Interviewer: The target is cytochrome c-555 from Chlorobiales: YDAAAGKATYDASCAMCHKTGMMGAPKVGDKAAWAPHIAKGMNVMVANSIKGYKGTKGMMPAKGGNPKLTDAQVGNAVAYMVGQSK

The starting nanobody, numbered sequentially along its chain, is: QVQLVESGGGLVQAGGSLRLSCAASGYTSGINAFGWFRQAPGKEREGVAAMFLLIGLTLYADSVKGRFTISRDKGKNTVYLQMDSLKPEDTATYYCAALDARSRSGDKLQWGQGTQVTVSS

Designer: Every structure and binding effect discussed here is computed rather than measured.

Interviewer: In the binder's CDR3, L99 rests against the target's A12, S13 and M16. Before I put L99H on the order sheet, does it hurt binding?

Designer: Yes, predicted binding suffers, so leucine stays. Histidine keeps those contacts, reaches the target's C14 and A15, and hydrogen-bonds to its backbone at D11 and A12. Those bonds may not repay the cost of burying a rigid, polar ring.

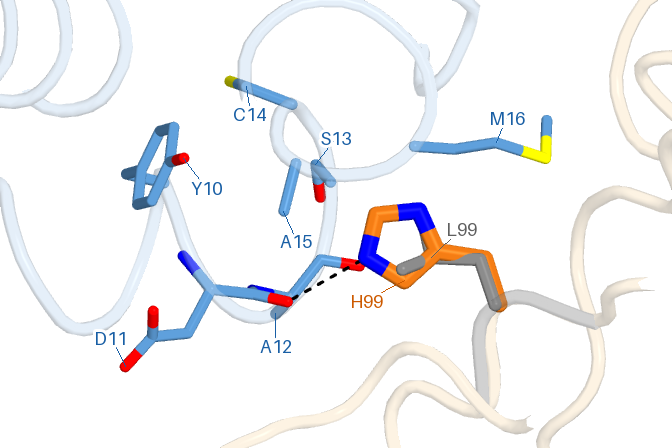
L99H beside target residues Y10 to M16, with the old side chain gray, the new one orange and the target blue. Throughout, dashed lines are the polar contacts of just the one model drawn; the text goes by what most predictions agree on, which may be fewer bonds.

Interviewer: A50 in CDR2 touches the target's M22. Is A50I favourable or unfavourable?

Designer: Favourable in the prediction, making this the best design so far. Isoleucine reaches the target's M16, M22 and M23, and the binder's F37 also gains contact with M16. The larger hydrophobic side chain probably fills space beside these methionines.

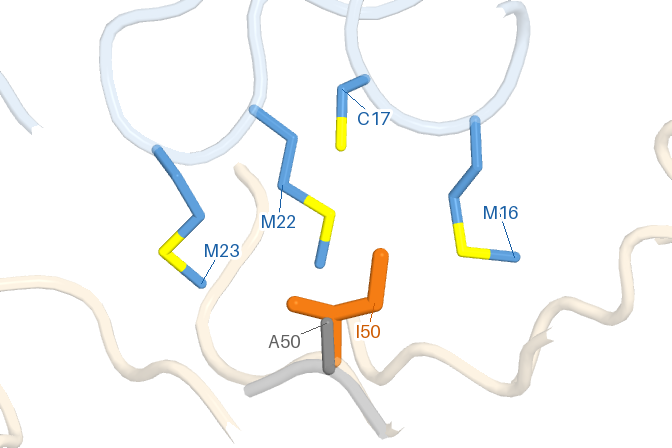
A50I with the target's M16, C17, M22 and M23.

Interviewer: Judge L109I, at a CDR3 leucine lying against the target's M16. Does binding drop?

Designer: No, it is predicted to hold steady, and L109 stays. Isoleucine adds the target's A15 and K19, while M16 gains the binder's A97 and loses its A33. The packing seems rearranged without being improved.

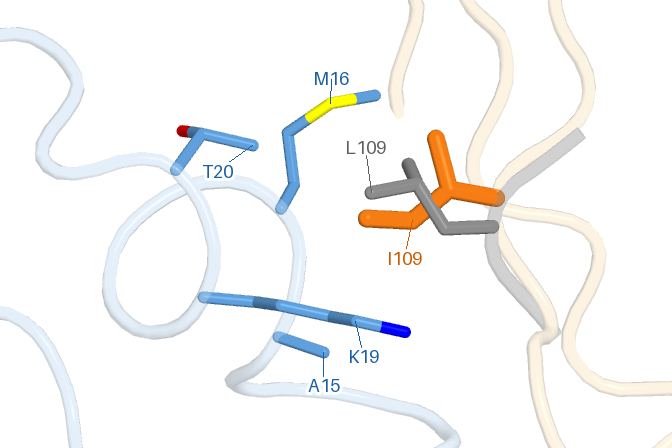
L109I with the target's A15, M16, K19 and T20.

Interviewer: In CDR3, A97 grazes the target's M16, L99 meets A12, S13 and M16, and A101 grazes A12. Would A97F/L99I/A101N hurt binding?

Designer: Yes, predicted binding suffers badly, and the variant is dropped. It has no reliable placement on the target, so I can't describe new contacts. Phenylalanine might crowd the target's M16, but no single change can be blamed.

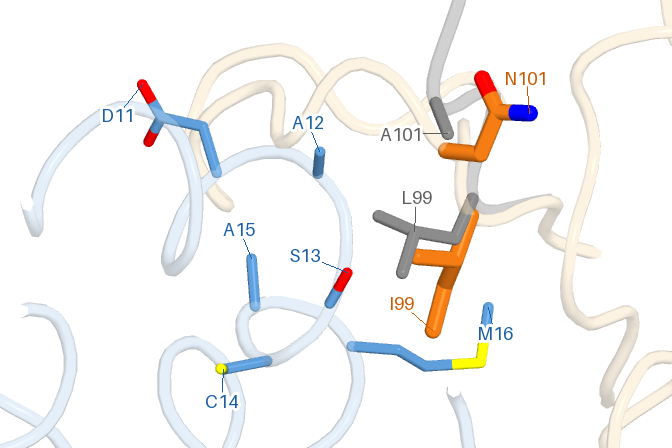
L99I and A101N, laid onto the earlier design's pose, beside target residues D11 to M16.

Interviewer: K108 in CDR3 leans on the target's D11 and A12. State whether K108Y is favourable or unfavourable.

Designer: Unfavourable, as modelled, so lysine stays. Tyrosine touches the same residues, so the contacts don't explain it. Losing a positive charge near the target's acidic D11 is one possibility.

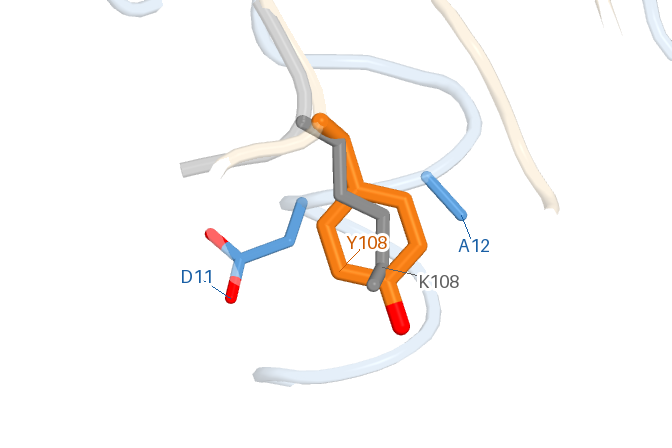
K108Y with the target's D11 and A12.

Interviewer: L99Q puts an amide where the binder's leucine meets the target's A12, S13 and M16. Does binding drop?

Designer: No, computed binding holds steady, and the change isn't kept. Glutamine retains those contacts and hydrogen-bonds to the target backbone at A12, S13, A15 and M16, while the binder's N32 gains a bond to A12. The new bonds may just offset the cost of stripping water from the amide.

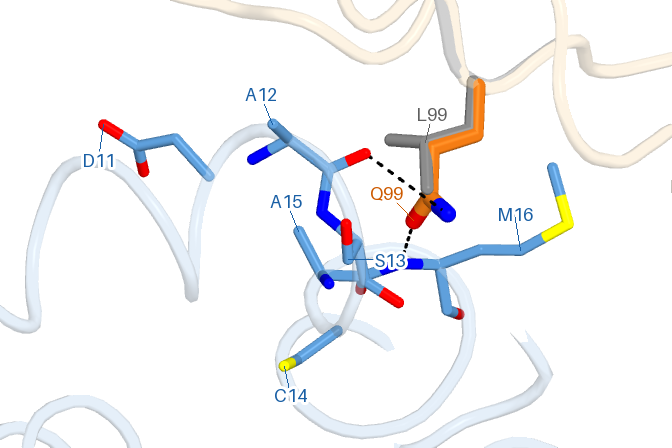
L99Q beside target residues D11 to M16.

Interviewer: In CDR1, A33 contacts the target's M16, and G35 lightly brushes M16 and M22. The binder's L99 still meets A12, S13 and M16. Before I order A33S/G35P/L99I, does it hurt binding?

Designer: Yes, binding is expected to suffer, so none is kept. Proline settles against both methionines, but serine hardly reaches M16 and isoleucine loses A12 and S13. The binder's F37 and I50 also lose M16, though its L54 gains the target's K68. Thinner packing along the target helix may be responsible, but the changes can't be separated.

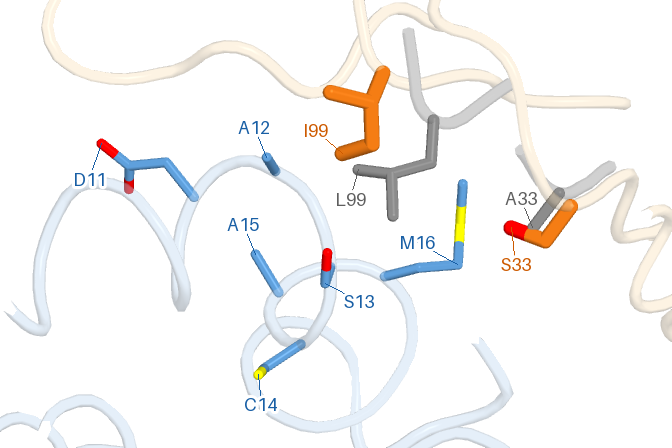
L99I and A33S beside target residues D11 to M16.

Interviewer: Is L99K favourable or unfavourable, at that same leucine facing the target's A12, S13 and M16?

Designer: Strongly unfavourable by prediction, so leucine remains. No dependable bound arrangement emerges. My inference is that this uncharged patch accommodates leucine or a flexible, neutral amide, but offers little to compensate a buried charge.

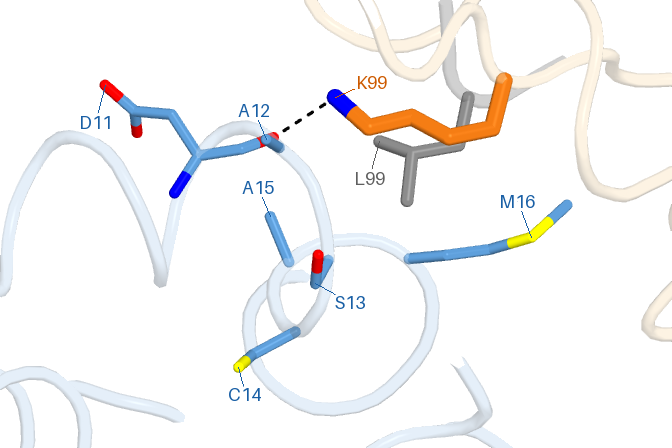
L99K beside target residues D11 to M16.

Interviewer: Judge A33I, which enlarges the CDR1 alanine touching the target's M16. Does binding drop?

Designer: No, predicted binding climbs, and A33I joins A50I in the best design so far. Isoleucine still touches M16, which gains the binder's A97 and loses its I50. The extra hydrophobic surface probably fits more snugly around that methionine.

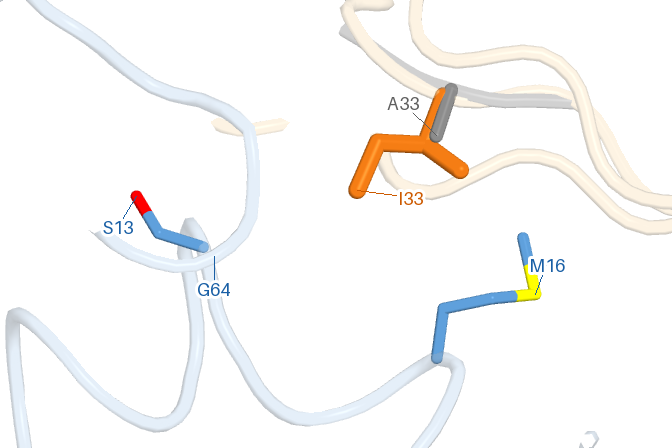
A33I with the target's S13, M16 and G64.

Interviewer: G106 in CDR3 only skims the target's D11. Would G106D hurt binding?

Designer: No, it's essentially neutral in the prediction, and isn't adopted here. Aspartate also only skims D11, perhaps too loosely for the like charges to matter.

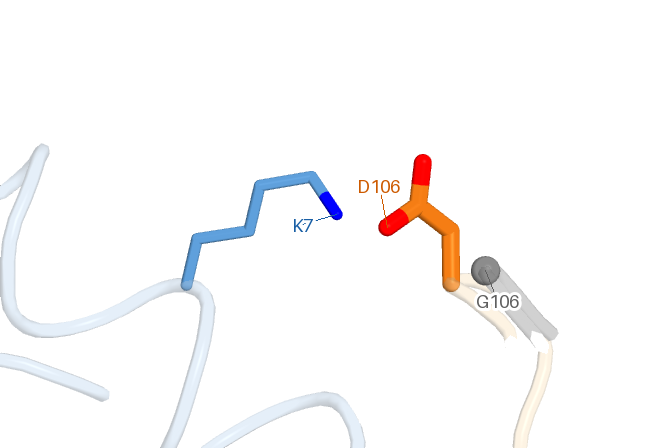
G106D with the target's K7.

Interviewer: The binder's I50 now contacts the target's M22 and M23, its L99 meets A12, S13 and M16, and its L109 meets M16. Is I50L/L99Q/L109Y favourable or unfavourable?

Designer: Very unfavourable, as computed, so it is set aside. Leucine keeps both methionines, glutamine adds backbone hydrogen bonds, and tyrosine adds the target's A15 and K19, while the binder's A97 loses M16. These contacts don't explain so large a loss. L99Q alone looks neutral in an earlier design, which casts suspicion on the other changes or the combination.

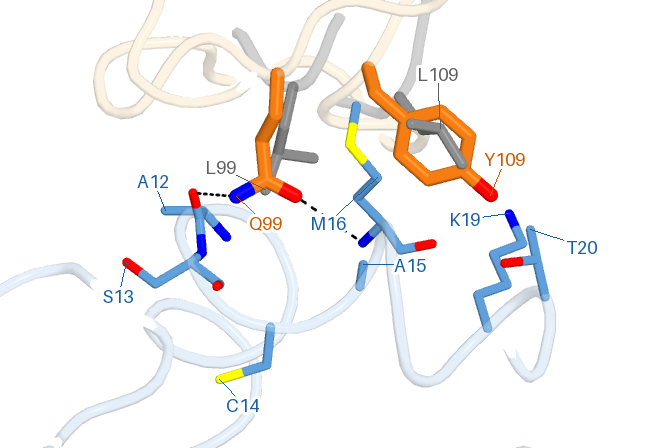
L99Q and L109Y with target residues A12 to M16, K19 and T20.

Interviewer: The binder's G35 makes only glancing contact with the target's M16 and M22. Does binding drop with G35S?

Designer: No, modelled binding holds steady, and glycine stays. Serine makes fuller contact with both methionines. There seems to be room for a small side chain, though a hydroxyl may offer little to such hydrophobic neighbours.

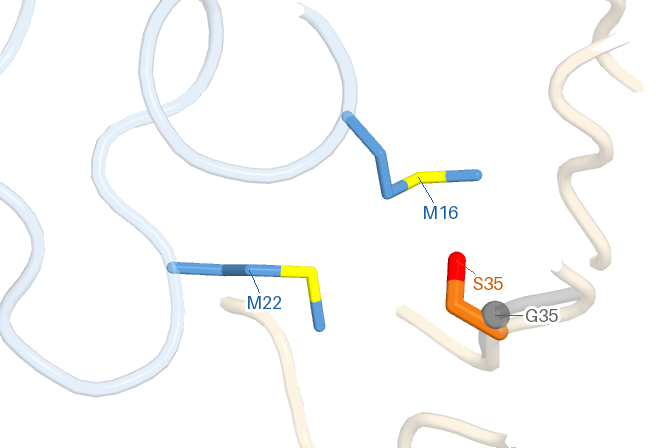
G35S with the target's M16 and M22.

Interviewer: G35L puts leucine at that same glycine, at the edge of the target's M16 and M22. Before it goes on the order sheet, does it hurt?

Designer: Yes, predicted binding suffers severely, so glycine stays again. The variant has no trustworthy pose. Given that serine is tolerated, leucine probably exceeds the available space, however well its chemistry suits methionine.

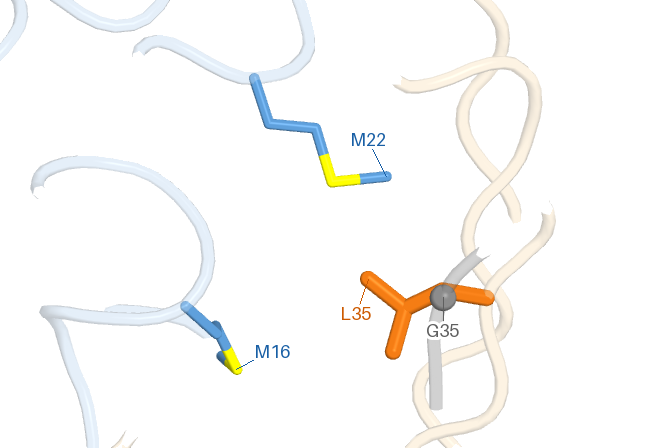
G35L with the target's M16 and M22.

Interviewer: A101 in CDR3 now sits against the target's A12. Is A101V favourable or unfavourable?

Designer: Unfavourable, according to the prediction, and alanine is retained. Valine also touches A12, so the contacts give no explanation. Its branched side chain might strain the loop or the close fit against the helix.

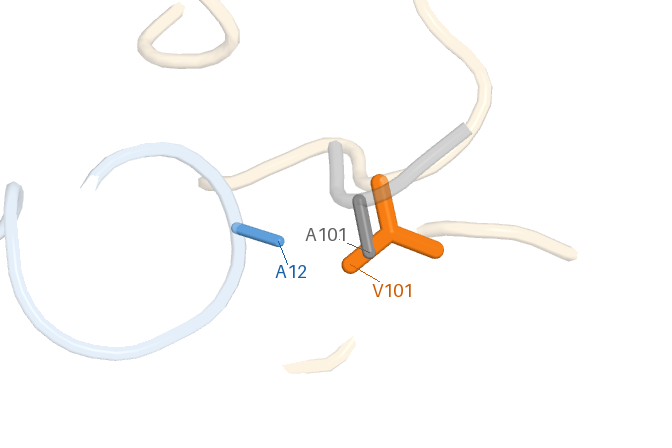
A101V with the target's A12.

Interviewer: Judge I33L/F52W/D107Y. The binder's I33 touches the target's M16, F52 in CDR2 lies against P61, G64 and G65, and D107 in CDR3 forms a salt bridge with K19. Does binding drop?

Designer: Yes, it is predicted to drop sharply, and the variant is discarded. No convincing complex emerges. Tyrosine can't form the salt bridge, tryptophan may crowd the target loop, and leucine may fit M16 differently, but their individual effects are unknown.

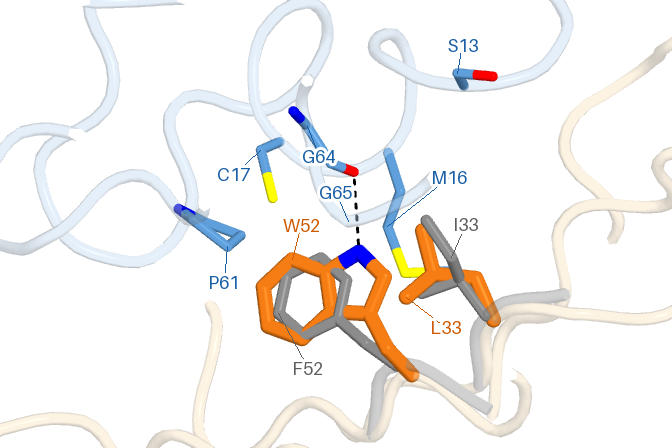
F52W and I33L with the target's S13, M16, C17, P61, G64 and G65.

Interviewer: L59 in CDR2 brushes the target's M23 and M59. In CDR3, R102 has no lasting target contact and G106 skims D11. Would L59Q/R102L/G106D hurt binding?

Designer: No, it is actually predicted to help, and all three enter the best design so far. The binder's Q59 lies against the target's M59 and hydrogen-bonds to its backbone. L102 makes no stable contact, and D106 just grazes the target's K7 and D11. Elsewhere, the binder's I55 gains P61, its I50 loses M23, and its F52 loses G64 and G65. The new hydrogen bond is a plausible reason, since G106D alone looks neutral, but no variant isolates L59Q.

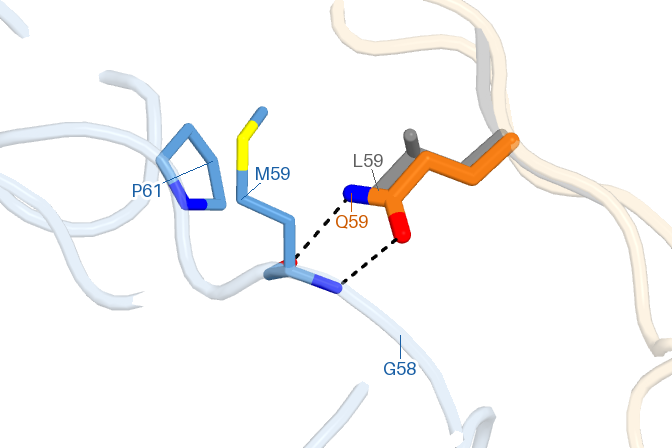
L59Q with the target's G58, M59 and P61.

Interviewer: R104 in CDR3 has no consistent contact with the target. Is R104P favourable or unfavourable?

Designer: Neither; the prediction looks neutral, so arginine stays. Proline doesn't engage the target either, and the loop apparently tolerates its stiffness.

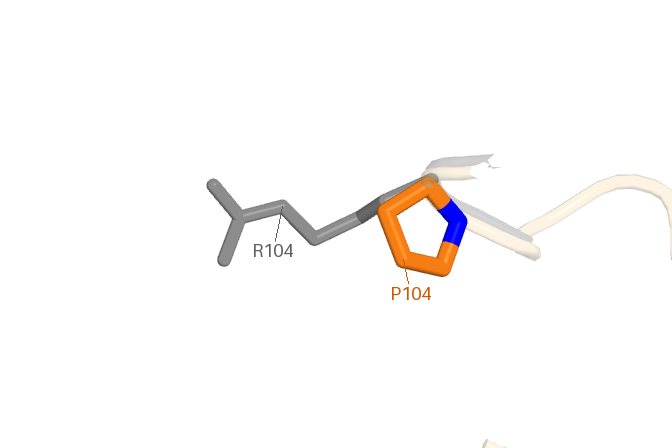
R104P, with no target residue close enough to be drawn.

Interviewer: Which design comes out best overall?

Designer: The one carrying A33I/A50I/L59Q/R102L/G106D. It is predicted to bind far better than the starting nanobody, with a confidently modelled interface. Its sequence is: QVQLVESGGGLVQAGGSLRLSCAASGYTSGINIFGWFRQAPGKEREGVAIMFLLIGLTQYADSVKGRFTISRDKGKNTVYLQMDSLKPEDTATYYCAALDALSRSDDKLQWGQGTQVTVSS

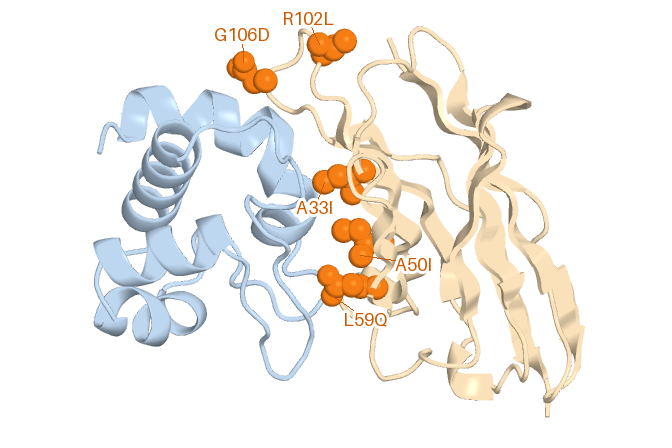
The final complex, with the target pale blue, the binder pale orange and the side chains that differ from the start as orange spheres.

Interviewer: What does this target want from a binder?

Designer: The predictions favour closely fitted hydrophobic side chains around its methionines. The binder's I33, F37, A97, L99 and L109 surround the target's M16, while F37 and I50 cover M22, and F37 and W111 meet T20. The clearest gains come from replacing alanine with isoleucine at binder positions 33 and 50. In CDR2, the hydrophobic F52, L54, I55 and L57 cover the target loop around P61 and P67.

Polar side chains fit where they have partners: the binder's Q59 with the backbone of the target's M59, its D107 with K19, and its K108 near D11.

The predictions also favour keeping binder position 35 as small as glycine or serine, 101 as alanine, and 99 as leucine or glutamine. They argue against leucine at 35, valine at 101, histidine or lysine at 99, and tyrosine at 108. Extra contacts alone don't ensure better predicted binding, so a side chain needs to suit both the space and the chemistry around it.